An arginine sits on a helix near the start of the target's chain, a positive charge at the edge of a patch of oily side chains. The target is a cyclic nucleotide-binding domain-containing protein from Burkholderiales, and the binder is a nanobody. Every structure and binding effect here is computed, and would take an experiment to confirm.

The target sequence: MTAESPSRTIETRRHQMFPTLGVADIERVRRFGTPRHYGRGDCLFRAGEPGPGMFLVLKGTVAITQRDGLGRVVPIERQGPGQFLAEIAQLSGRPALVDGHADEDVEALLVPPEQLRALIIAEADLGERLVRAMILRRVALIESGGSGPVLIGPPQSAPLLRLQNFLQRNGHPYHVVDAT

The starting nanobody: EVQLQASGGGFVQPGGSLRLSCAASGYLSDILLVGWFRQAPGKEREFVSAIFVLIPSMTYYADSVKGRFTISRDNSKNTVYLQMNSLRAEDTATYYCAPLDYYDPDSGRYEVLYWGQGTQVTVSS

Structure prediction before any mutation:
Amino acid sequence: MTAESPSRTIETRRHQMFPTLGVADIERVRRFGTPRHYGRGDCLFRAGEPGPGMFLVLKGTVAITQRDGLGRVVPIERQGPGQFLAEIAQLSGRPALVDGHADEDVEALLVPPEQLRALIIAEADLGERLVRAMILRRVALIESGGSGPVLIGPPQSAPLLRLQNFLQRNGHPYHVVDAT
Amino acid sequence: EVQLQASGGGFVQPGGSLRLSCAASGYLSDILLVGWFRQAPGKEREFVSAIFVLIPSMTYYADSVKGRFTISRDNSKNTVYLQMNSLRAEDTATYYCAPLDYYDPDSGRYEVLYWGQGTQVTVSS
Repeated sequence: MTAESPSRTIETRRHQMFPTLGVADIERVRRFGTPRHYGRGDCLFRAGEPGPGMFLVLKGTVAITQRDGLGRVVPIERQGPGQFLAEIAQLSGRPALVDGHADEDVEALLVPPEQLRALIIAEADLGERLVRAMILRRVALIESGGSGPVLIGPPQSAPLLRLQNFLQRNGHPYHVVDAT
Repeated sequence: EVQLQASGGGFVQPGGSLRLSCAASGYLSDILLVGWFRQAPGKEREFVSAIFVLIPSMTYYADSVKGRFTISRDNSKNTVYLQMNSLRAEDTATYYCAPLDYYDPDSGRYEVLYWGQGTQVTVSS
């Protein structure tokens, strides 16, 4: 087991999960994508529908949300210029796990699944970084949105603390519900 | 839907080598991640190794097999291989290959999309 603190581990994983691409990397993606424009409130993708591929934001901000077990809309993340919207299932066009909406006027590149696979093969160093980010995103979404553990019990009880320590060491998101 | 079939198992002496094959019924490139797993009698099925098909340098190994096992792919034969060297008695198990939904090397978490039949590996004197 690594000796690193849970806080540093989470921050390192988040940086890998949500990288911002520089101008050179954006130009490498451009050859595989098609420009798209969205106005405030427009939907880029919707949970449960076949994913359109990867979006790379060029201007503006896209809000990422997920529905919880009660059907409520939960904010997950916001992505701006140089950031991309995808998790690993987008390579095969499997259903999206989240909704994406434009917070403002958005310019983006849409890289469909076949072109995304071609990009990953053609640009191996960038491709590895994208794939790792997409894997980490899917793990996080599955664990937090529809399948992540909800720990119910007295918040300082020894069994609950042991579960929290295990989850933190392994980078698992969780929620604690105080049942007292 | 692409099917994965494990083969190549057999009997081998400790210290020996064996190569397992995972043949796909369709294009391997339609499967993003292929994993090898094993199950000894009375034990839970455990992760052995995984490869990201599109970038075959992206490989992952369980600590118990690192340095002894090598996963690879051959797109021309539509097949993923597991080269097992320096085999030990504890490597005796039924080995399975399966497509993965994801694999997180930091936490060791994964999800298998579906299972196929396995191939028996027996390491004994």

That arginine is the target's R13. Numbering runs sequentially along each chain, with no antibody scheme. Initially, the nanobody's CDR1 and CDR2 loops cover hydrophobic target residues such as I88 and V131, while aspartates in CDR3 pair with the target's R13, R94, R132 and R138. A script picks substitutions in the nanobody, and each mutant is compared with the working design, the best one so far.

Would F to T at position 52, with S to Y at position 107, be predicted to bind less well than the starting design? Yes, far less well. The binder's F52, in CDR2, rests on the target's I88 and V131, while S107 in CDR3 only grazes the target's R13. Threonine offers much less hydrophobic surface than phenylalanine, and tyrosine needs more room than serine. The mutant has no reliable pose, and either substitution could be responsible.

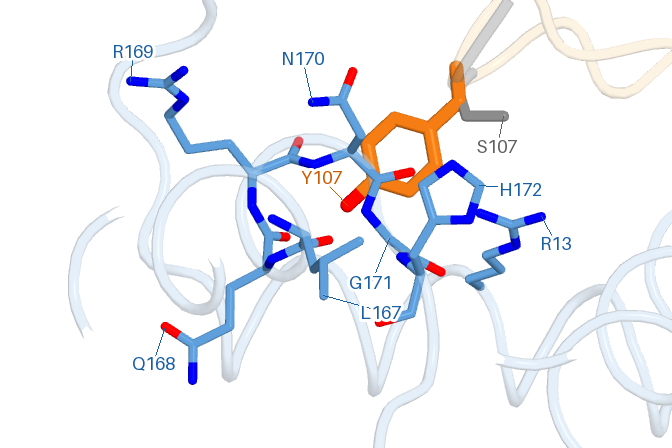
S to Y at position 107, overlaid on the earlier pose near R13 and Q168, with the old side chain gray, the new one orange and target residues blue. In every panel, a dashed line is a polar contact in that particular model; the text goes by what most predictions agree on, which may be fewer bonds.

True or false: Y to P at position 102, with D to N at position 106, would improve predicted binding. False, it would underperform. In CDR3, Y102 lies against the target's V139 and I142, and D106 forms a salt bridge with its R132. Proline removes the aromatic ring and constrains the backbone, while asparagine removes the charge. Both are plausible costs, but no dependable pose emerges to tell them apart.

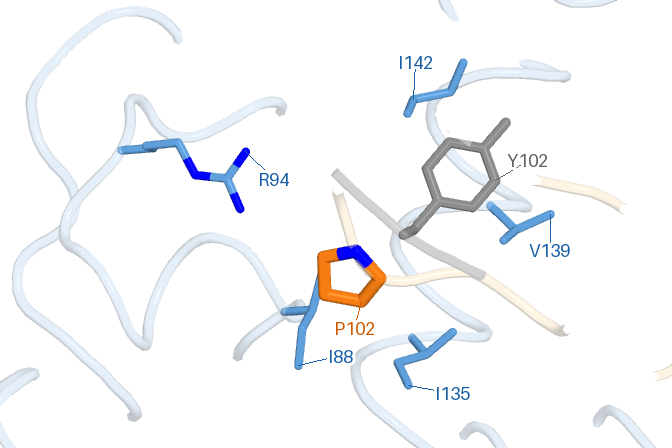
Y to P at position 102, overlaid on the earlier pose near the target's V139 and I142.

Does D to W at position 104 give a stronger predicted binder? No, a weaker one. The binder's D104 pairs with the target's R13 and touches V139. Tryptophan keeps the V139 contact but cannot make the salt bridge, and as the pose shifts, the binder's I55 leaves the target's G127. Extra hydrophobic bulk seems a poor trade for the charge.

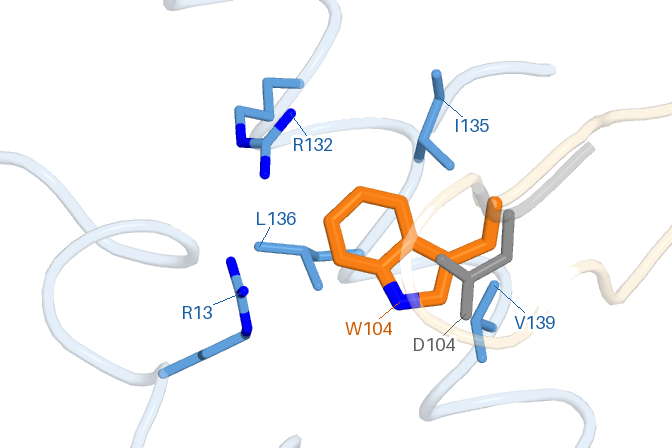
D to W at position 104 near the target's R13 and V139, with the old binder overlaid on the new pose.

Would Y to L at position 102, with D to G at position 104, be expected to bind less well than the working design? Yes, less well. Neither new residue keeps a steady hold, so their predecessors' contacts with the target's R13, V139 and I142 disappear. The binder shifts, bringing its Y103 onto I142 but breaking the salt bridge between its D101 and the target's R138. The smaller side chains may simply fall short of this surface.

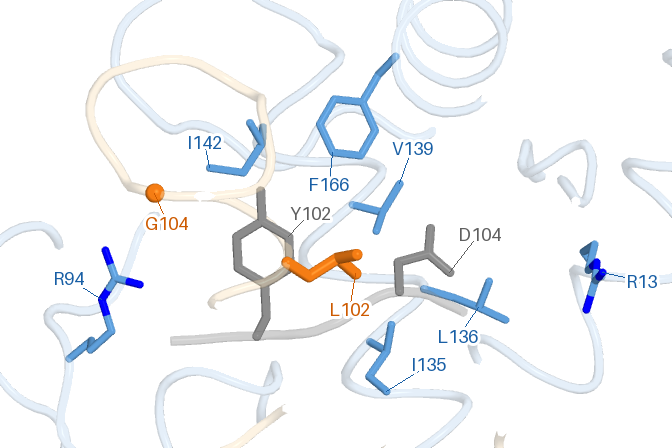
Y to L at position 102 and D to G at position 104, near the target's R13, V139 and I142.

True or false: F to P at position 52, with Y to K at position 102, would outperform the working design in the model. False, it would fall far behind. The rings that cover the target's I88 and V131 on one side, and V139 and I142 on the other, are gone together. Proline may also distort CDR2, and lysine brings positive charge to an arginine-rich site. With no convincing pose, these remain inferences.

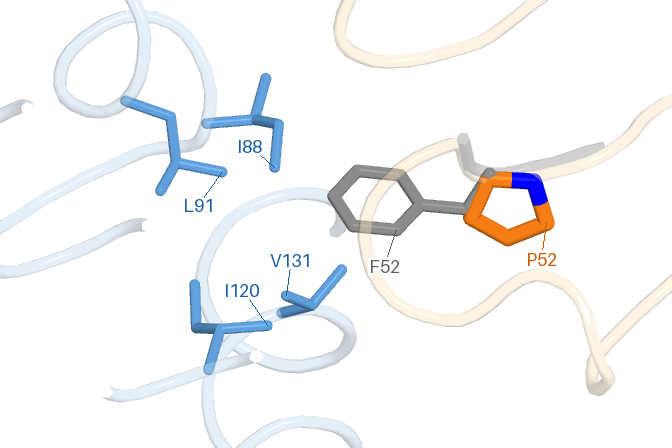
F to P at position 52, overlaid on the earlier pose near the target's I88 and V131.

Is the mutant with D to S at position 30 predicted to be a stronger binder? No, an equivalent one. Neither side chain at this CDR1 position makes lasting contact with the target, which probably explains why the charge is dispensable. The working design keeps D30.

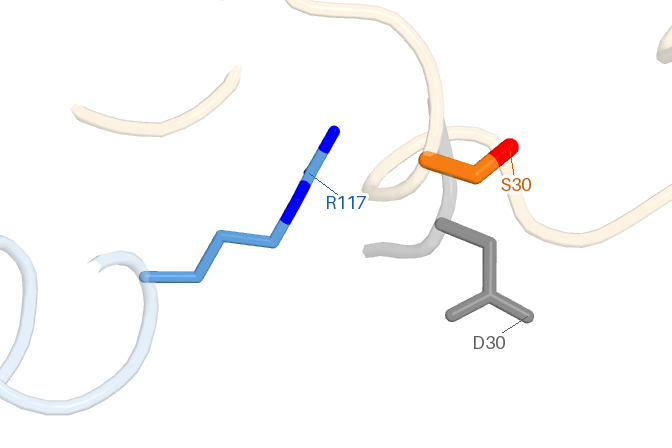
D to S at position 30, with the target's R117.

Would D to N at position 101, with D to S at position 106, lower predicted binding? Yes, by a lot. The binder's D101 forms salt bridges with the target's R94 and R138, and D106 with R132. Asparagine and serine can hydrogen bond, but neither balances an arginine's charge. The model finds no settled pose, suggesting that at least one of these acids matters.

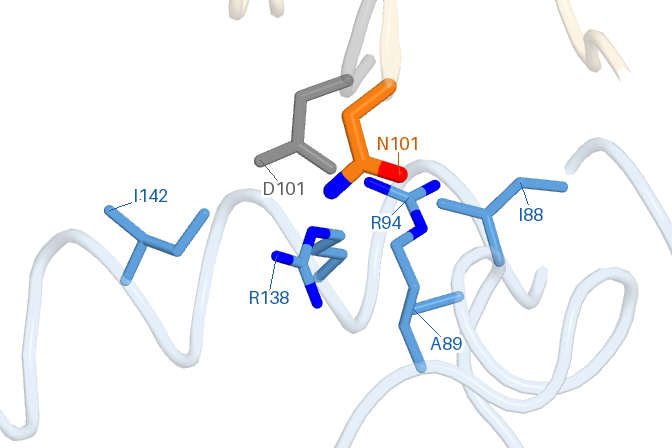
D to N at position 101, overlaid on the earlier pose near the target's R94 and R138.

True or false: L to M at position 54, with D to E at position 104, would beat the working design in predicted binding. True, it would come out ahead. Glutamate keeps the salt bridge to the target's R13 and the contact with V139, and its extra methylene appears to let it lie against I135 and L136 too. In CDR2, M54 retains leucine's contact with the target's R117 but not with I121. The pose shifts, taking the binder's I55 off G127 and both I55 and M58 off E128. This mutant becomes the working design.

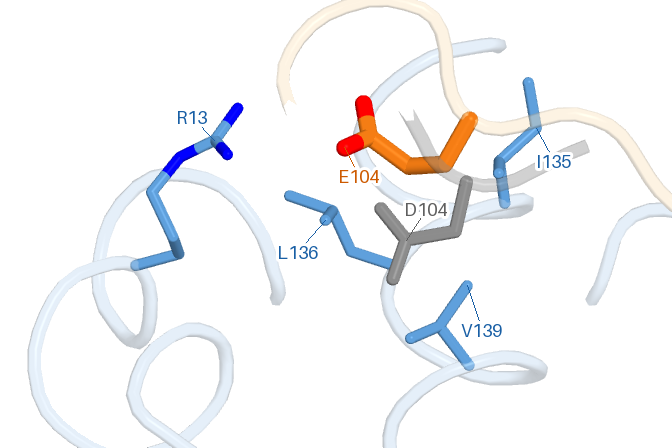
D to E at position 104, near the target's R13, I135, L136 and V139.

Does going back, E to D at position 104, make a stronger predicted binder? No, a weaker one. Aspartate still pairs with the target's R13 but loses the packing against I135, L136 and V139. Because M54 stays in place, this comparison isolates the value of glutamate, most likely its greater length.

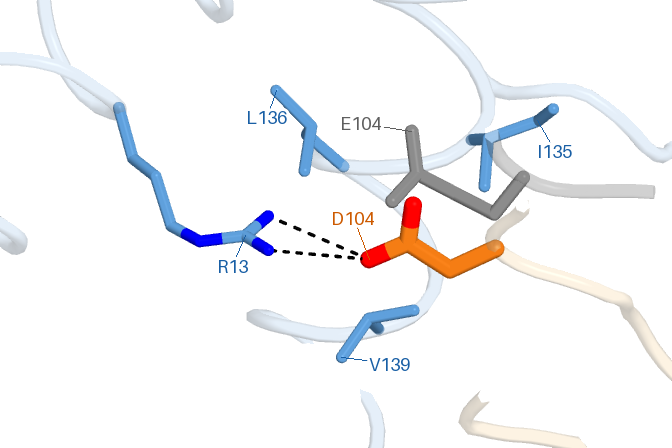
E to D at position 104, near the target's R13, I135, L136 and V139.

Would E to Y at position 104 be expected to bind less well than the working design? Yes, much less well. Tyrosine touches the target's L136 and V139 but gives up I135 and the R13 salt bridge. The binder moves, and its D106 parts from the target's R132. Renewed contact of its I55 and M58 with E128, and packing of its D101 against R94, do not compensate. As with tryptophan, a ring seems unable to stand in for the acid.

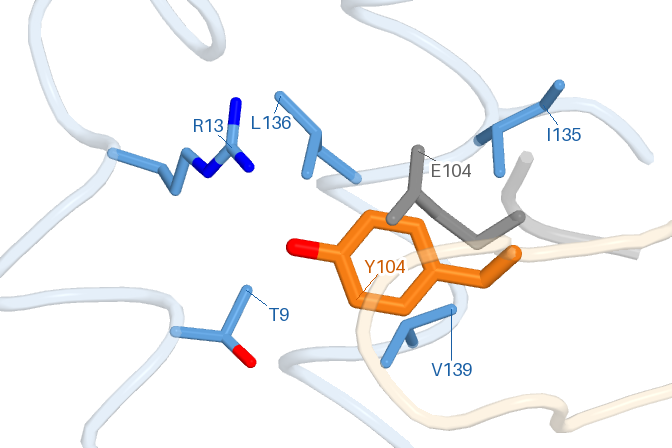
E to Y at position 104, near the target's R13, L136 and V139.

True or false: M to L at position 58 would improve computed binding. True, it would. Both side chains at this CDR2 position rest on the target's V131, but the pose adjusts and the binder's D30 gains a backbone hydrogen bond to the target's R94. Branched, less flexible leucine may seat the loop better, though the unchanged local contact does not establish that. L58 joins the working design.

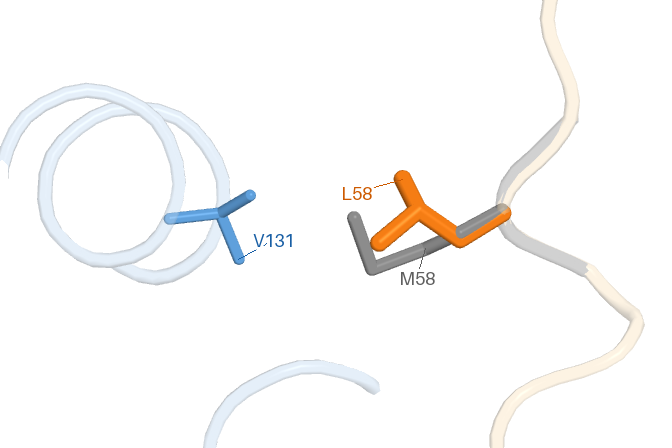
M to L at position 58 beside the target's V131, with the old binder overlaid on the new pose.

Is the mutant with F to S at position 52 a stronger binder in the model? No, a far weaker one. The binder's F52 now covers the target's I88 and L91, and serine holds on to neither. In the shifted pose, the binder's I55 leaves L91 and R117, and D30 loses its hydrogen bond. Its Y102 picks up I88 and I135, and D101 pairs with R94, but that is not enough. The phenyl ring looks like a hydrophobic anchor for CDR2.

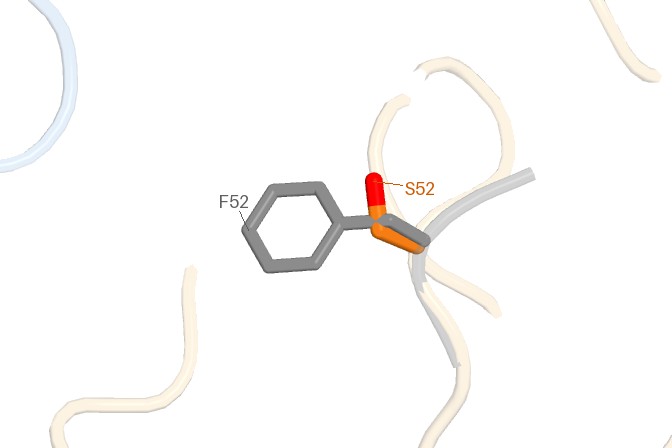
F to S at position 52, with the old binder overlaid on the new pose and no target residue close enough to draw.

Would Y to L at position 103, with S to Q at position 107, weaken predicted binding? Yes, sharply. The binder's Y103 only brushes the target's I135, and S107 has no steady partner, yet the mutant lacks a trustworthy pose. The contacts do not explain this, though either residue might help shape CDR3.

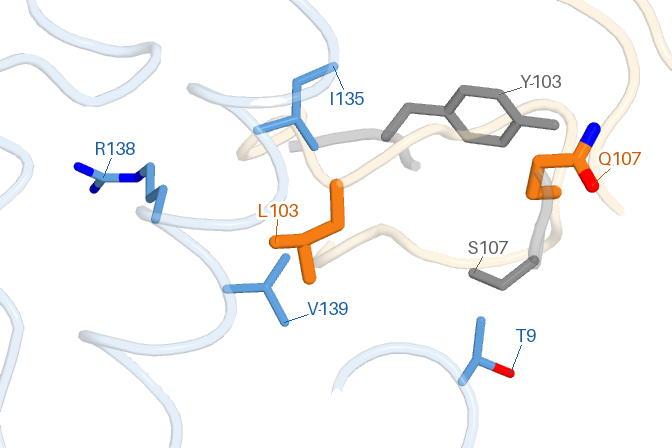
Y to L at position 103 and S to Q at position 107, overlaid on the earlier pose near the target's I135 and V139.

True or false: S to K at position 107, with L to I at position 113, would be predicted to outperform the working design. False, it would do far worse. S107 makes no stable target contact and L113, also in CDR3, just skims the target's Q168, so contacts again say little. Lysine's charge or isoleucine's branching near the backbone could disturb the loop, but there is no reliable pose to inspect.

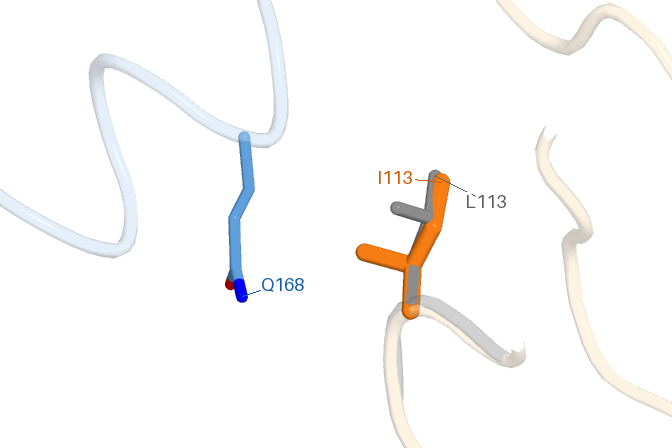
L to I at position 113, overlaid on the earlier pose near the target's Q168.

Does I to V at position 55, with E to R at position 111, give a stronger predicted binder? Yes, stronger. The smaller valine keeps the target's R117 and I121 while releasing L91 and I120. In CDR3, R111 packs against the target's I142, which glutamate hardly reached, presumably thanks to its longer chain. Elsewhere, the binder's L32 trades I88 for R138, F52 trades L91 for I135, and D101 gains a backbone hydrogen bond to R138. Neither substitution can be credited alone, and both enter the working design.

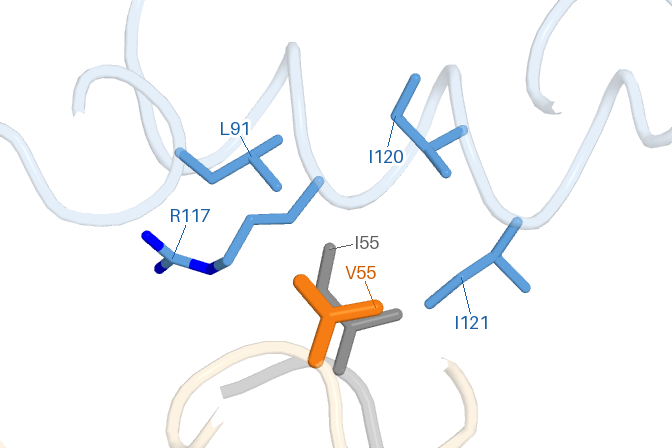
I to V at position 55, near the target's L91, R117, I120 and I121.

Would Y to N at position 103 be expected to bind less well than the working design? Yes, far less well, and without a dependable pose. This time the loss belongs to position 103 alone, although the tyrosine scarcely meets the target's I135. Its ring may brace CDR3 in a way that small, polar asparagine cannot, which would also fit the earlier leucine mutant.

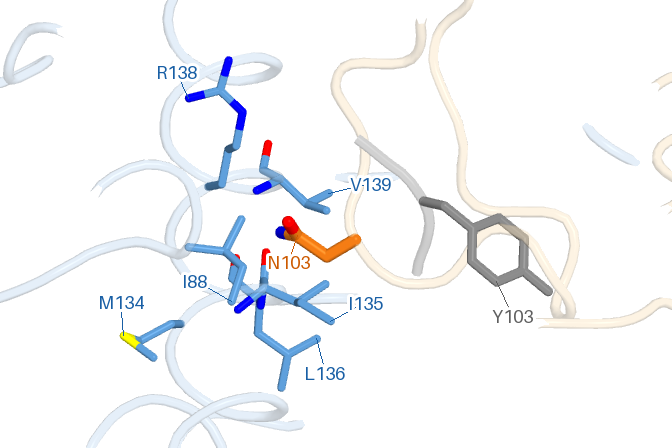
Y to N at position 103, overlaid on the earlier pose near the target's I135 and R138.

True or false: L to F at position 32, with E to Y at position 104, would raise predicted binding. False, it would drop steeply. The binder's L32, in CDR1, fits against the target's A89 and R138, and E104 holds R13, I135, L136 and V139. No clear pose survives. Phenylalanine might crowd its neighbors, but tyrosine at 104 was already costly alone, so F32 cannot be judged separately.

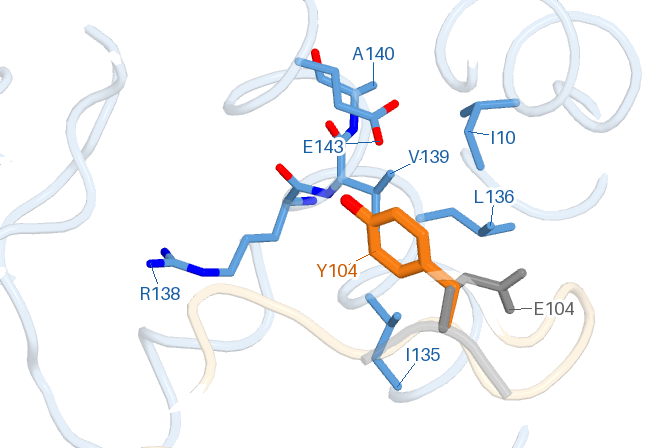
E to Y at position 104, overlaid on the earlier pose near the target's I135, L136 and V139.

Is the mutant with R to M at position 109 and R to L at position 111 a stronger predicted binder? No, about the same. In CDR3, M109 keeps arginine's contact with the target's P6 and adds T9, while L111 only grazes I142. The binder's L32, F52 and E104 lose R138, I135 and V139, respectively. Gains and losses may offset each other, and the positive charges seem dispensable as a pair. The working design keeps both arginines.

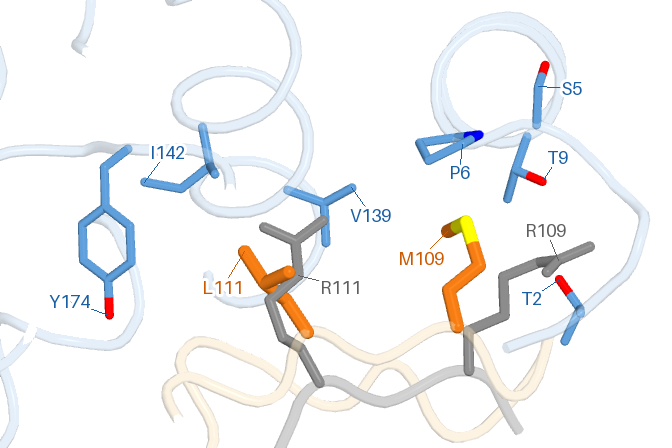
R to M at position 109 and R to L at position 111, near the target's P6, T9 and I142.

The best design overall carries M54, V55, L58, E104 and R111. It is predicted to bind far better than the start, with a confidently modelled interface.

Its sequence: EVQLQASGGGFVQPGGSLRLSCAASGYLSDILLVGWFRQAPGKEREFVSAIFVMVPSLTYYADSVKGRFTISRDNSKNTVYLQMNSLRAEDTATYYCAPLDYYEPDSGRYRVLYWGQGTQVTVSS

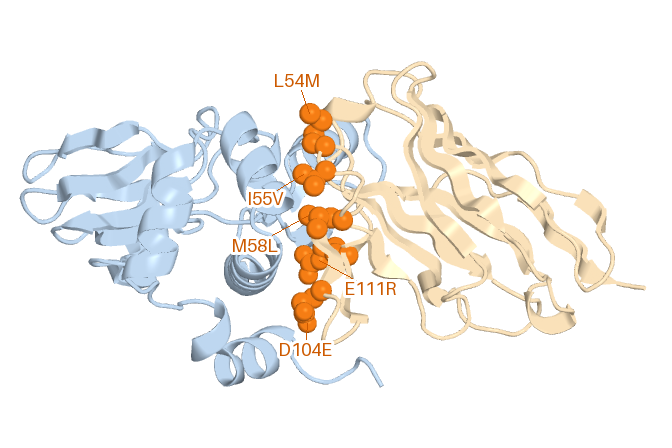
The final complex, with the target pale blue, the binder pale orange and side chains that differ from the start as orange spheres.

For this target, the predictions favor a binder that covers hydrophobic helix surfaces and meets the surrounding arginines with acids. The clearest case is glutamate at binder position 104, charged to pair with the target's R13 and long enough to lie along I135, L136 and V139. Aspartates at 101 and 106, tested only alongside other substitutions, meet the target's R138 and its R13 and R132, respectively.

The favored hydrophobic contacts come from phenylalanine at 52, over the target's I88 and I135, and leucine at 58, on V131. Tyrosine at 102 covers V139 and I142 and hydrogen bonds to E143. The binder's L32, M54, V55 and R111 fill out the interface, with less evidence for each individually.

The predictions argue against shortening or neutralizing position 104, putting a ring there, shrinking 52, or stripping the charge from 101 and 106 together. They also favor keeping Y103 and treating S107 with caution, since a residue with little target contact may still support the loop that binds.